Biochemist: The target is a LuxR-like autoinducer-binding domain protein from Sulfitobacter sp. SK012, with this sequence: MGSLPQVLDHVDRILKCTSISDVWALHAEQMSLYGFDRLLYLATSFREHGRWGENADVLVLSNYNKDIIDHYVGKGLHKKANMVPQEKSKPGAYSWREFLERQKRGEITDDEKELGELRTKWKIHAGYTIWFDEISERNNSVMGLGANRKLSQDRVDALWAQKGSEIFLLSIPE

The starting design is a 66-residue minibinder: PSEKDKKEFQLEAVAYLRDKLEKYASKLTDDEKAKVKEYIAEIDAGSPRMYTYIKRAYRILRKYMN

The predicted pose of the binder on its target:
């Protein structure tokens, strides 16, 4: 059975949108149907300056509670701790399993511990991270797919093994 | 995605896009046909950018699909 025609029908709906807000709403709705109901998209909107972490415009799209975004992004924690560190950041999709295992062993930095406490407070127990290809040499983007509070990382990893290709296709910002 | 899922998705995508290219060939410009053929070849070869090329090929073809 081929799921590709159904996936491409959704792509067609996205391509008919006339605003980023409408694109985001459709994407968030679809990801929620898979079980990913807590999304955070971060993209650098490069101006110049040339360096990671400088005052480039950052596009933030999220359906998280404002308080978690204020903490994670507003206080700059996102620059110091990520569920999947950027130095692993060949484009691709990555399970949160490695982080969660390090956390259980106490093998995380203080900043990563703060991230873990934030996730525990908001019941974000499992997920996946997608690092995207550069749109330009100086652009970088990432999507965090936080799973519903009832889903374990084992369930999320099993879902990804079966559906990861279509989820990845739908998540590509082109 | 597992290697099985990626391979199945790849094969389905190549078959789908080739079928649509053949069906709508008379409506595509020569440049559009060349681009779609190039994208399909990259997908079939197992490009690490397979998902992007699927979307690009579809974006061209969808203009002529009802």
């Amino acid at each position: 059975m081929g799921s590709l025609p159904q996936v491409l029908d959704h792509v067609d709906r996205i391509l008919k949108c006339t605003s980023i807000s409408d694109v985001w709403a459709l994407h968030a709705e679809q990801m929620s149907l898979y079980g990913f109901d807590r999304l955070l998209y971060l993209a650098t909107s490069f101006r110049e300056h040339g360096r990671w972490g400088e005052n480039a415009d950052v596009l933030v799209l999220s359906n998280y509670n404002k308080d978690i975004i204020d903490h994670y992004v507003g206080k700059g924690l996102h620059k110091k701790a990520n569920m999947v560190p950027q130095e692993k950041s060949k484009p691709g999709a990555y399970s949160w399993r490695e982080f969660l295992e390090r956390q259980k062993r106490g093998e995380i930095t203080d900043d990563e511990k703060e991230l873990g406490e934030l996730r525990t407070k908001w019941k974000i127990h499992a997920g996946y991270t997608i690092w995207f290809d550069e749109i330009s040499e100086r652009n970088n983007s990432v999507m965090g797919l936080g799973a519903n509070r009832k889903l374990s990382q084992d369930r999320v990893d099993a879902l990804w093994a079966q559906k990861g290709s279509e989820i990845f296709l739908l998540s590509i910002p082109e | 995605p597992s290697e099985k899922d990626k391979k199945e998705f790849q094969l389905e995508a190549v078959a789908y896009l080739r079928d649509k290219l053949e069906k709508y060939a008379s409506k595509l410009t020569d440049d559009e046909k060349a681009k779609v053929k190039e994208y399909i070849a990259e997908i079939d070869a197992g490009s690490p950018r397979m998902y992007t090329y699927i979307k690009r090929a579809y974006r061209i073809l969808r203009k002529y699909m009802n």

How does it sit?

Structural biologist: Every structure and binding outcome here is computed, not measured. The binder's first and third helices cover a largely hydrophobic patch. Its Phe9, Tyr16, Tyr51, Ile54, Lys55 and Tyr58 together meet the target's Leu4, Leu8, Val11, Phe168, Leu169 and Ile172. Its N-terminus lies along target residues 160 to 165, and its Arg49, Arg56 and Arg62 form salt bridges to the target's Asp133, Glu174 and Asp12, respectively.

Biochemist: The first round makes two binder swaps, Lys6→Thr and Tyr58→Ile. Lys6 grazes the target's Ser165, while Tyr58 rests against its Leu8, Val11 and Asp12 and hydrogen-bonds to the Leu8 backbone. Is the variant predicted to bind more strongly?

Structural biologist: No, it appears to bind far more weakly. The model finds no dependable placement for the binder. A short, branched isoleucine may fail to cover what the ring did, though either swap could contribute.

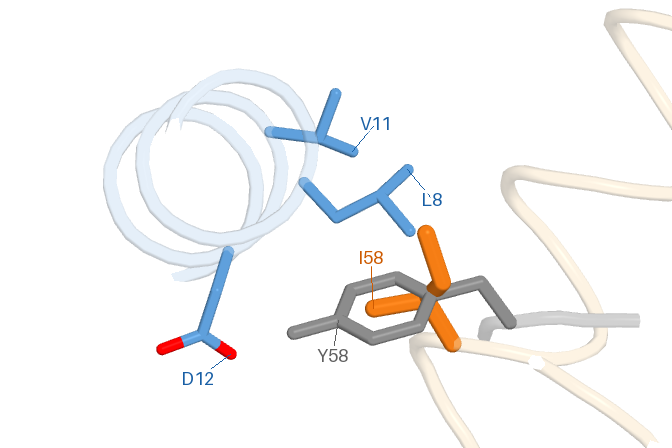
Binder Tyr58→Ile beside target Leu8, Val11 and Asp12, with the old side chain gray, the new one orange and target residues blue. Here and below, any dashes link polar atoms that lie close in one sampled model; the text counts only contacts that most of the models share.

Biochemist: Next, the same binder Tyr58→Glu comes with Ala13→Ser, where alanine brushes the target's Leu4. In which direction does that push predicted binding?

Structural biologist: Sharply downward, again without a reliable pose. Glutamate would bring a negative charge to a greasy surface beside the target's Asp12, a plausible cause, although it is not tested alone.

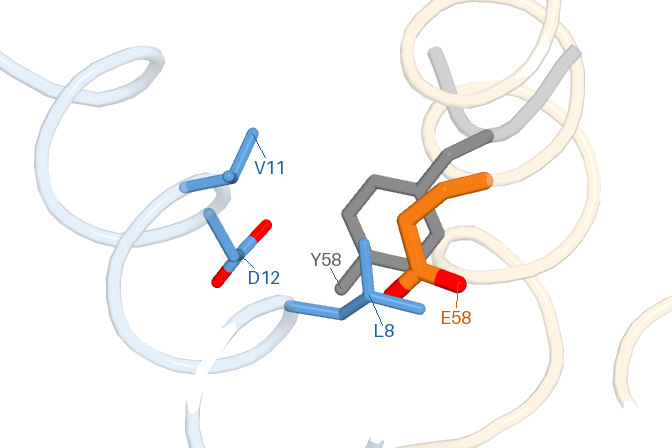
Binder Tyr58→Glu near target Leu8, Val11 and Asp12.

Biochemist: Were the binder to carry only Tyr58→Phe, dropping the hydroxyl that bonds to the target's Leu8, how would it fare?

Structural biologist: It is predicted to do better, and becomes the running best. Phenylalanine gives up the hydrogen bond but still covers the target's Leu8, Val11 and Asp12. The ring seems to be what counts, and the hydroxyl may cost more to strip of water than its bond repays.

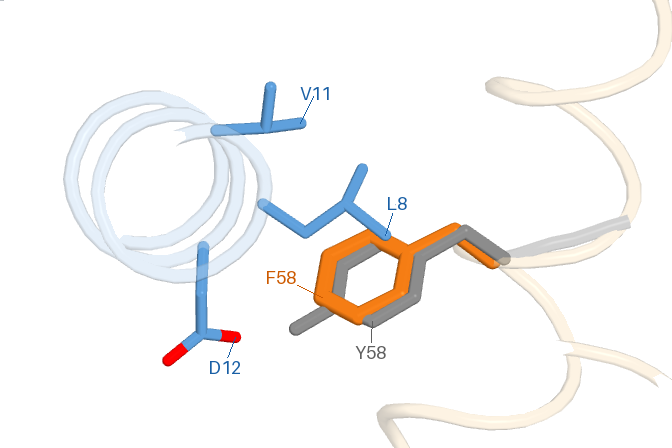
Binder Tyr58→Phe against target Leu8, Val11 and Asp12.

Biochemist: In the binder's first helix, Asp5 hydrogen-bonds to the side chain and backbone of the target's Ser165. Is Asp5→Asn predicted to bind more strongly?

Structural biologist: Yes, and it carries forward. Asparagine keeps those bonds, adds others to the backbone of the target's Gln162 and Gly164, and leans on Gln162. Its amide can donate as well as accept hydrogen bonds, which probably suits this stretch of backbone better than a carboxylate.

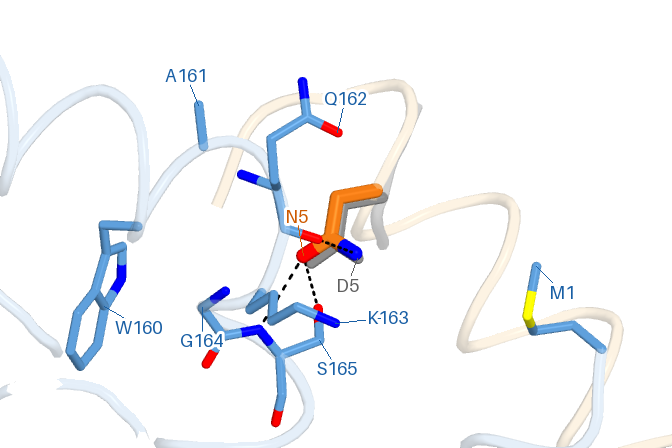
Binder Asp5→Asn with target Gln162, Gly164 and Ser165.

Biochemist: In the running best, the binder's Arg59 hydrogen-bonds to the backbone of the target's Glu174. Which way does Arg59→Ile move the prediction?

Structural biologist: Nowhere much, so arginine stays. Isoleucine settles against the target's Leu15 instead, perhaps trading a polar contact for a hydrophobic one of similar worth.

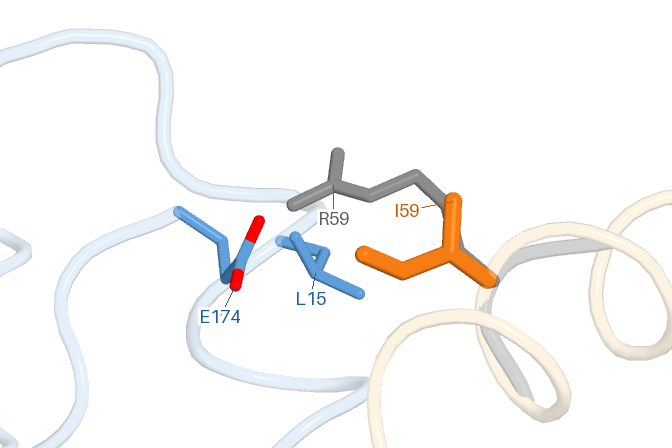
Binder Arg59→Ile near target Leu15 and Glu174.

Biochemist: The binder's Asp19 has no lasting target contact, and its Thr52 skims the target's Ile172 and Glu174. How would Asp19→Glu with Thr52→Asn fare?

Structural biologist: Likely better than the running best, by the model, so both are kept. The new Asn52 touches and hydrogen-bonds to the target's Glu174, while Glu19 still makes no steady contact. That bond is the visible explanation, but this round cannot divide the credit.

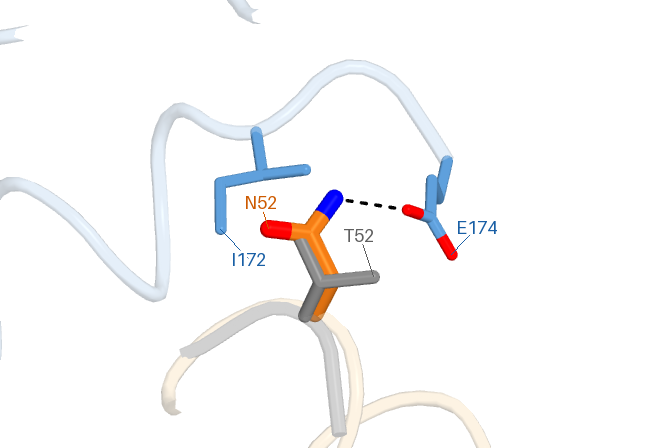
Binder Thr52→Asn beside target Ile172 and Glu174.

Biochemist: At the binder's tip, Pro1 nestles against the target's Trp160, Gly164 and Ser165. Is Pro1→Met predicted to strengthen binding?

Structural biologist: No, it appears weaker and is set aside. Methionine reaches the target's Trp160, Gly164 and Phe168, but the binder's Ser2 loses its backbone pairing with Ala161, and its Asn5 loses the Gln162 packing and Gly164 bond. The longer side chain may unsettle its neighbors here.

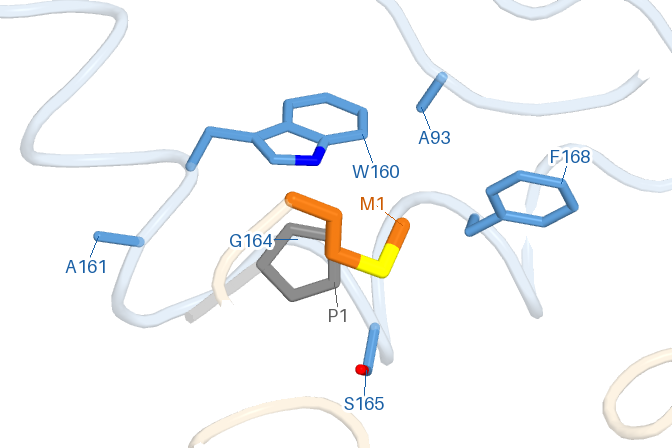
Binder Pro1→Met among target Trp160, Gly164, Ser165 and Phe168.

Biochemist: The binder's Glu12 lies against the target's Leu4. Where does Glu12→Ala push predicted binding?

Structural biologist: It stays put, and the running best keeps glutamate. Alanine still touches that leucine, suggesting that the part of the residue nearest the backbone supplies the useful contact.

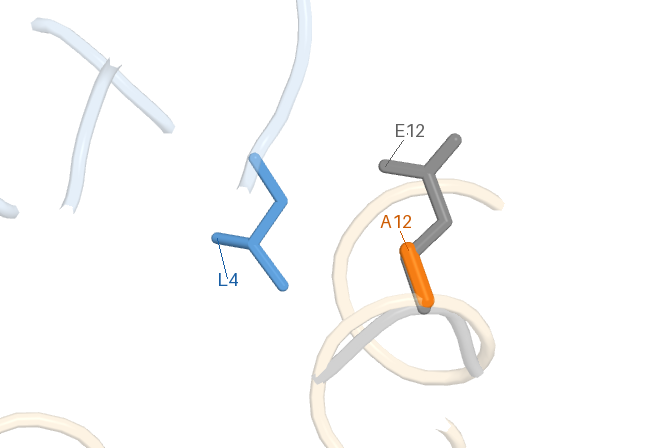
Binder Glu12→Ala next to target Leu4.

Biochemist: Now take binder Asn5→Glu and Tyr51→Met. Asn5 bonds to the target's Gln162, Gly164 and Ser165. Tyr51, in the third helix, bonds to that same serine and presses against Phe168, Leu169 and Ile172. How would the pair fare?

Structural biologist: Far worse than the running best, the model predicts. Glu5 only rests on the target's Gln162, Met51 keeps the packing without the bond, and the binder's Pro1 leaves Ser165. Losing hydrogen bonds at both positions probably matters, though their shares are unknown.

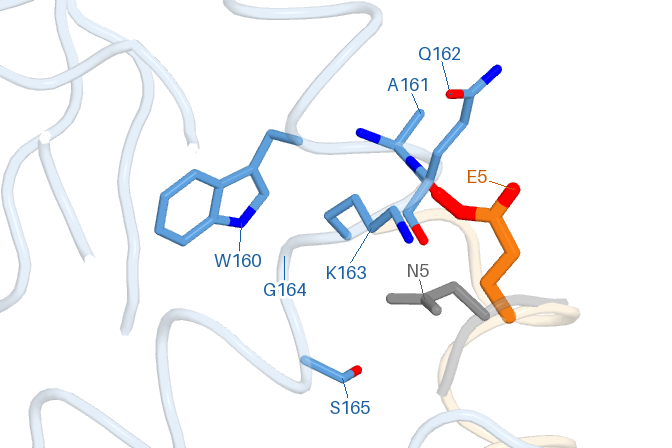
Binder Asn5→Glu near target Gln162, Gly164 and Ser165.

Biochemist: The next round pairs Tyr51→Phe with Pro1→Phe, replacing the binder's hydroxyl at the target's Ser165 and its proline by Trp160. Is stronger binding predicted?

Structural biologist: No, it appears far weaker. The pose shifts, and Phe1 only grazes the target's Ala161. Phe51 keeps its neighbors but cannot bond to Ser165, while the binder's Ser2 and Asn5 lose contacts with Ala161 and Gln162. A bulky tip, the missing hydroxyl or both could be responsible.

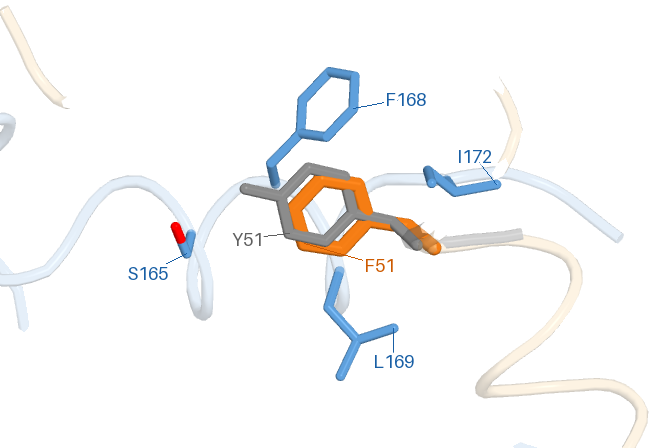
Binder Tyr51→Phe among target Ser165, Phe168, Leu169 and Ile172.

Biochemist: The binder's Arg62 forms a salt bridge with the target's Asp12 and lies against its Leu15. In which direction does Arg62→Lys send the prediction?

Structural biologist: Steeply downward. Lysine keeps the salt bridge but leaves Leu15, which the binder's Phe58 now touches, and the binder's Asn5 loses its bond to Gly164. Arginine's broad, flat end may serve both target residues at once, though the contacts hardly explain so large a drop.

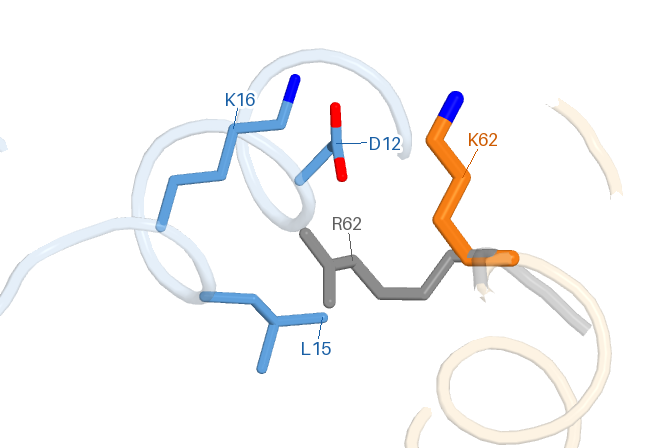
Binder Arg62→Lys near target Asp12, Leu15 and Lys16.

Biochemist: The binder's Lys6 brushes the target's Ser165, and its Phe9 sits among Leu4, Ser165, Glu166 and Leu169. How would Lys6→Leu with Phe9→Tyr compare with the running best?

Structural biologist: It is expected to bind worse. Both new residues keep the old contacts, but the binder's Pro1 slips off Ser165, and its Asn5 loses the Gln162 packing and Gly164 bond. The added hydroxyl may crowd this corner, though the leucine could equally be involved.

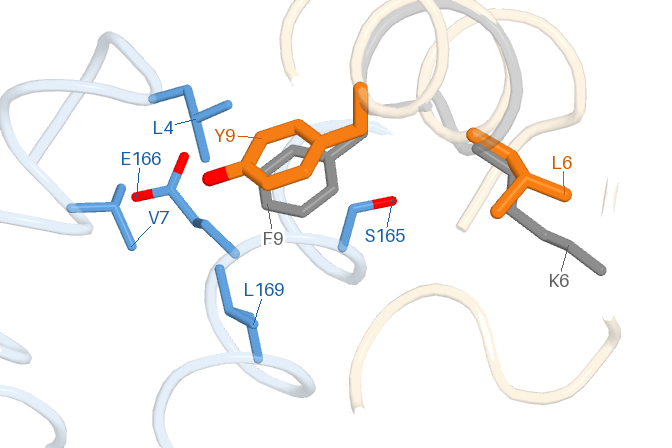
Binder Phe9→Tyr and Lys6→Leu near target Leu4, Ser165, Glu166 and Leu169.

Biochemist: The binder's Asn52 hydrogen-bonds to the target's Glu174. Is Asn52→Leu predicted to bind more tightly?

Structural biologist: No, it appears weaker. Leucine cannot make that bond and merely skims the target's Ile172. This single swap supports the idea that a polar partner for Glu174 helps.

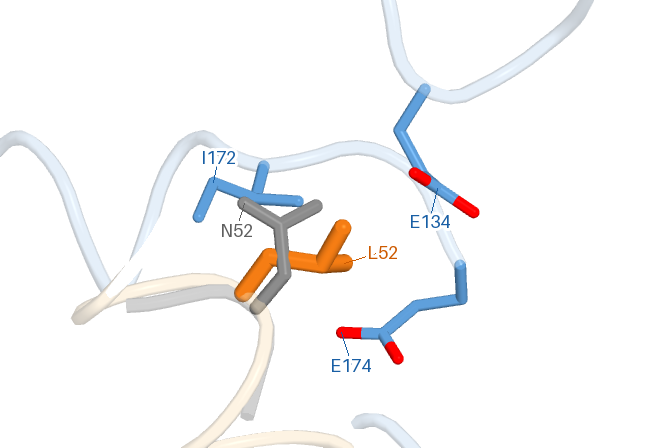
Binder Asn52→Leu near target Ile172 and Glu174.

Biochemist: The binder's Tyr16 covers the target's Leu4, Pro5 and Leu8. Which way does Tyr16→Phe push predicted binding?

Structural biologist: Downward. The ring keeps the same neighbors, while the binder's Lys55 loses touch with the target's Val11. The hydroxyl has no evident target partner, so the contacts leave its value unexplained.

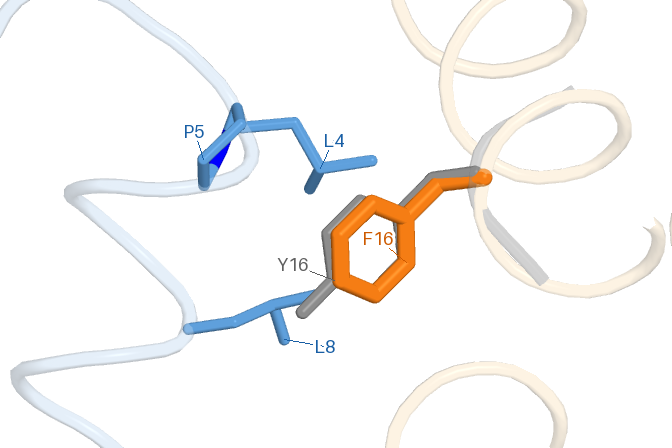
Binder Tyr16→Phe against target Leu4, Pro5 and Leu8.

Biochemist: Suppose the binder carries Pro1→Met and Glu12→Ala together, replacing the proline by the target's Trp160, Gly164 and Ser165 and the glutamate on its Leu4. How would it fare?

Structural biologist: The prediction is better than the running best, and both carry forward. Met1 lies against the target's Gly164 and Phe168, Ala12 stays on Leu4, and this time the binder's Ser2 and Asn5 hold their bonds. Neither swap helped alone, so perhaps the smaller residue lets the helix settle in a way that accommodates methionine.

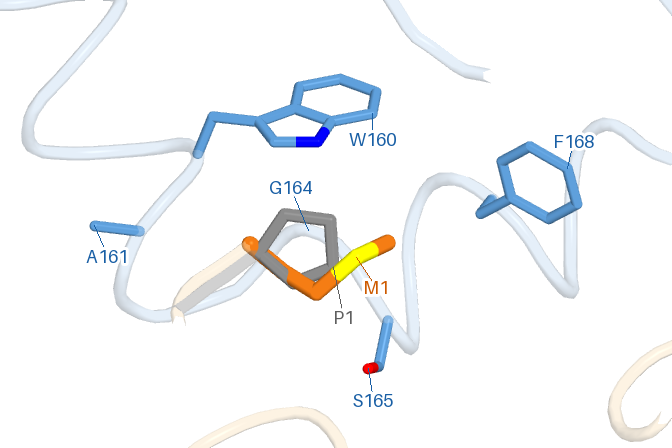
Binder Pro1→Met near target Trp160, Gly164 and Phe168.

Biochemist: In this design, the binder's Arg59 only brushes the target's Leu15 and Glu174. Is Arg59→Ile now predicted to bind more strongly?

Structural biologist: No, it appears comparable, so arginine remains. Isoleucine again rests on Leu15, but that contact seems to add little.

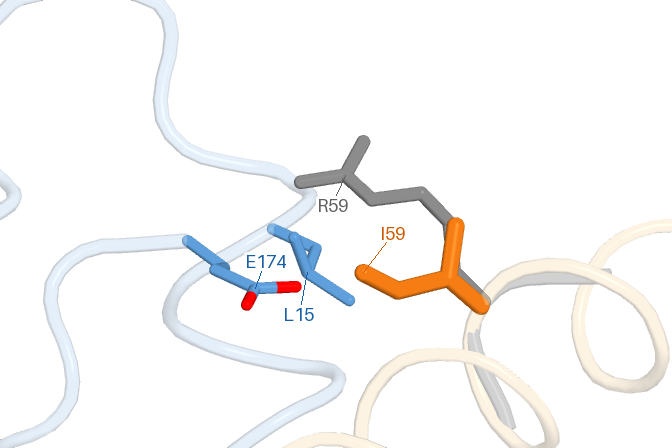
Binder Arg59→Ile beside target Leu15 and Glu174.

Biochemist: And where does predicted binding go when that same Arg59→Ile joins Lys7→Arg, at a binder position with no lasting target contact?

Structural biologist: It stays about level, and neither is kept. Ile59 meets the target's Leu15 as before, and Arg7 finds no steady partner, consistent with a conservative change outside the interface.

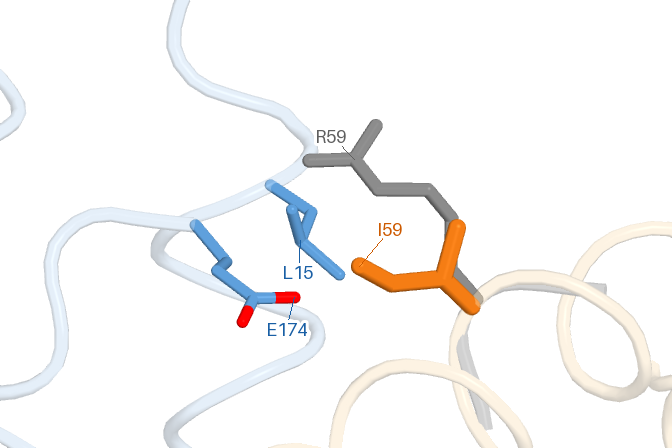
Binder Arg59→Ile, from the paired swap, near target Leu15 and Glu174.

Biochemist: The binder's Ala12 sits against the target's Leu4. How would Ala12→Asn fare?

Structural biologist: Likely worse than the running best, in the model. Asparagine only grazes Leu4. The binder's Met1 gains contact with Ser165, but its Ser2 loses the packing and backbone pairing with Ala161, and its Asn5 no longer leans on Gln162. Asparagine favors helices less than alanine or glutamate, which may disturb the N-terminal fit.

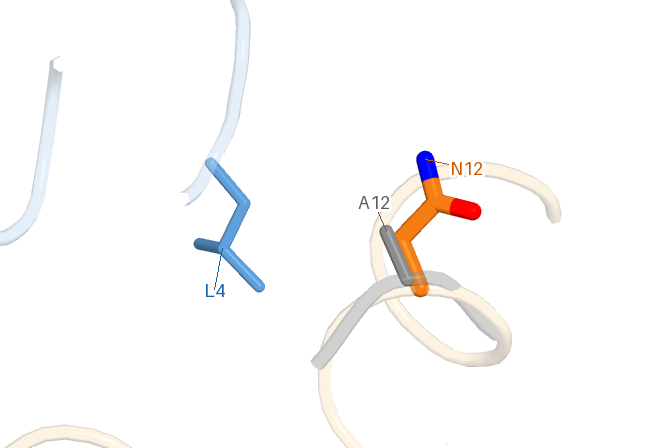
Binder Ala12→Asn next to target Leu4.

Biochemist: Which design comes out best overall?

Structural biologist: The one carrying Pro1→Met, Asp5→Asn, Glu12→Ala, Asp19→Glu, Thr52→Asn and Tyr58→Phe. It is predicted to bind far better than the start, with a confidently modeled interface. Its sequence is: MSEKNKKEFQLAAVAYLREKLEKYASKLTDDEKAKVKEYIAEIDAGSPRMYNYIKRAFRILRKYMN

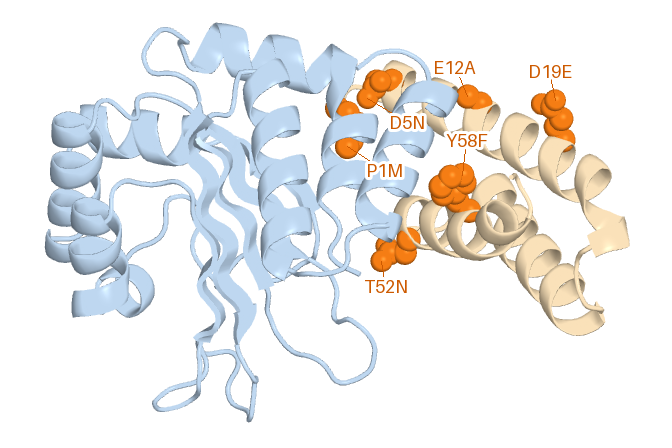
The final complex, with the target pale blue, the binder pale orange and side chains that differ from the start as orange spheres.

Biochemist: So what does this target want from a binder?

Structural biologist: The predictions favor aromatic cover for its hydrophobic patch: binder Phe58 over target Leu8 and Val11, Tyr16 over Leu4 and Pro5, and Phe9 and Tyr51 around Leu169, supported by Ile54 and Lys55. Each hydroxyl needs its own judgment, since phenylalanine is preferred at 58 and tyrosine at 16.

Around that patch, they favor the binder's Asn5 amide and Ser2 bonding to the backbone of target residues 161 to 165, and Arg62 spanning the target's Asp12 and Leu15. Binder Asn52 is preferred to leucine, although its Glu174 bond is not a steady feature of the final model. Met1 helps in company with Ala12, while position 59 accepts arginine or isoleucine.

They argue against lysine at binder position 62, asparagine at 12 and methionine at 1 on its own. On evidence from paired swaps only, they also discourage losing the ring at 58, replacing Tyr51 or Phe9, and placing glutamate at 5 or phenylalanine at 1.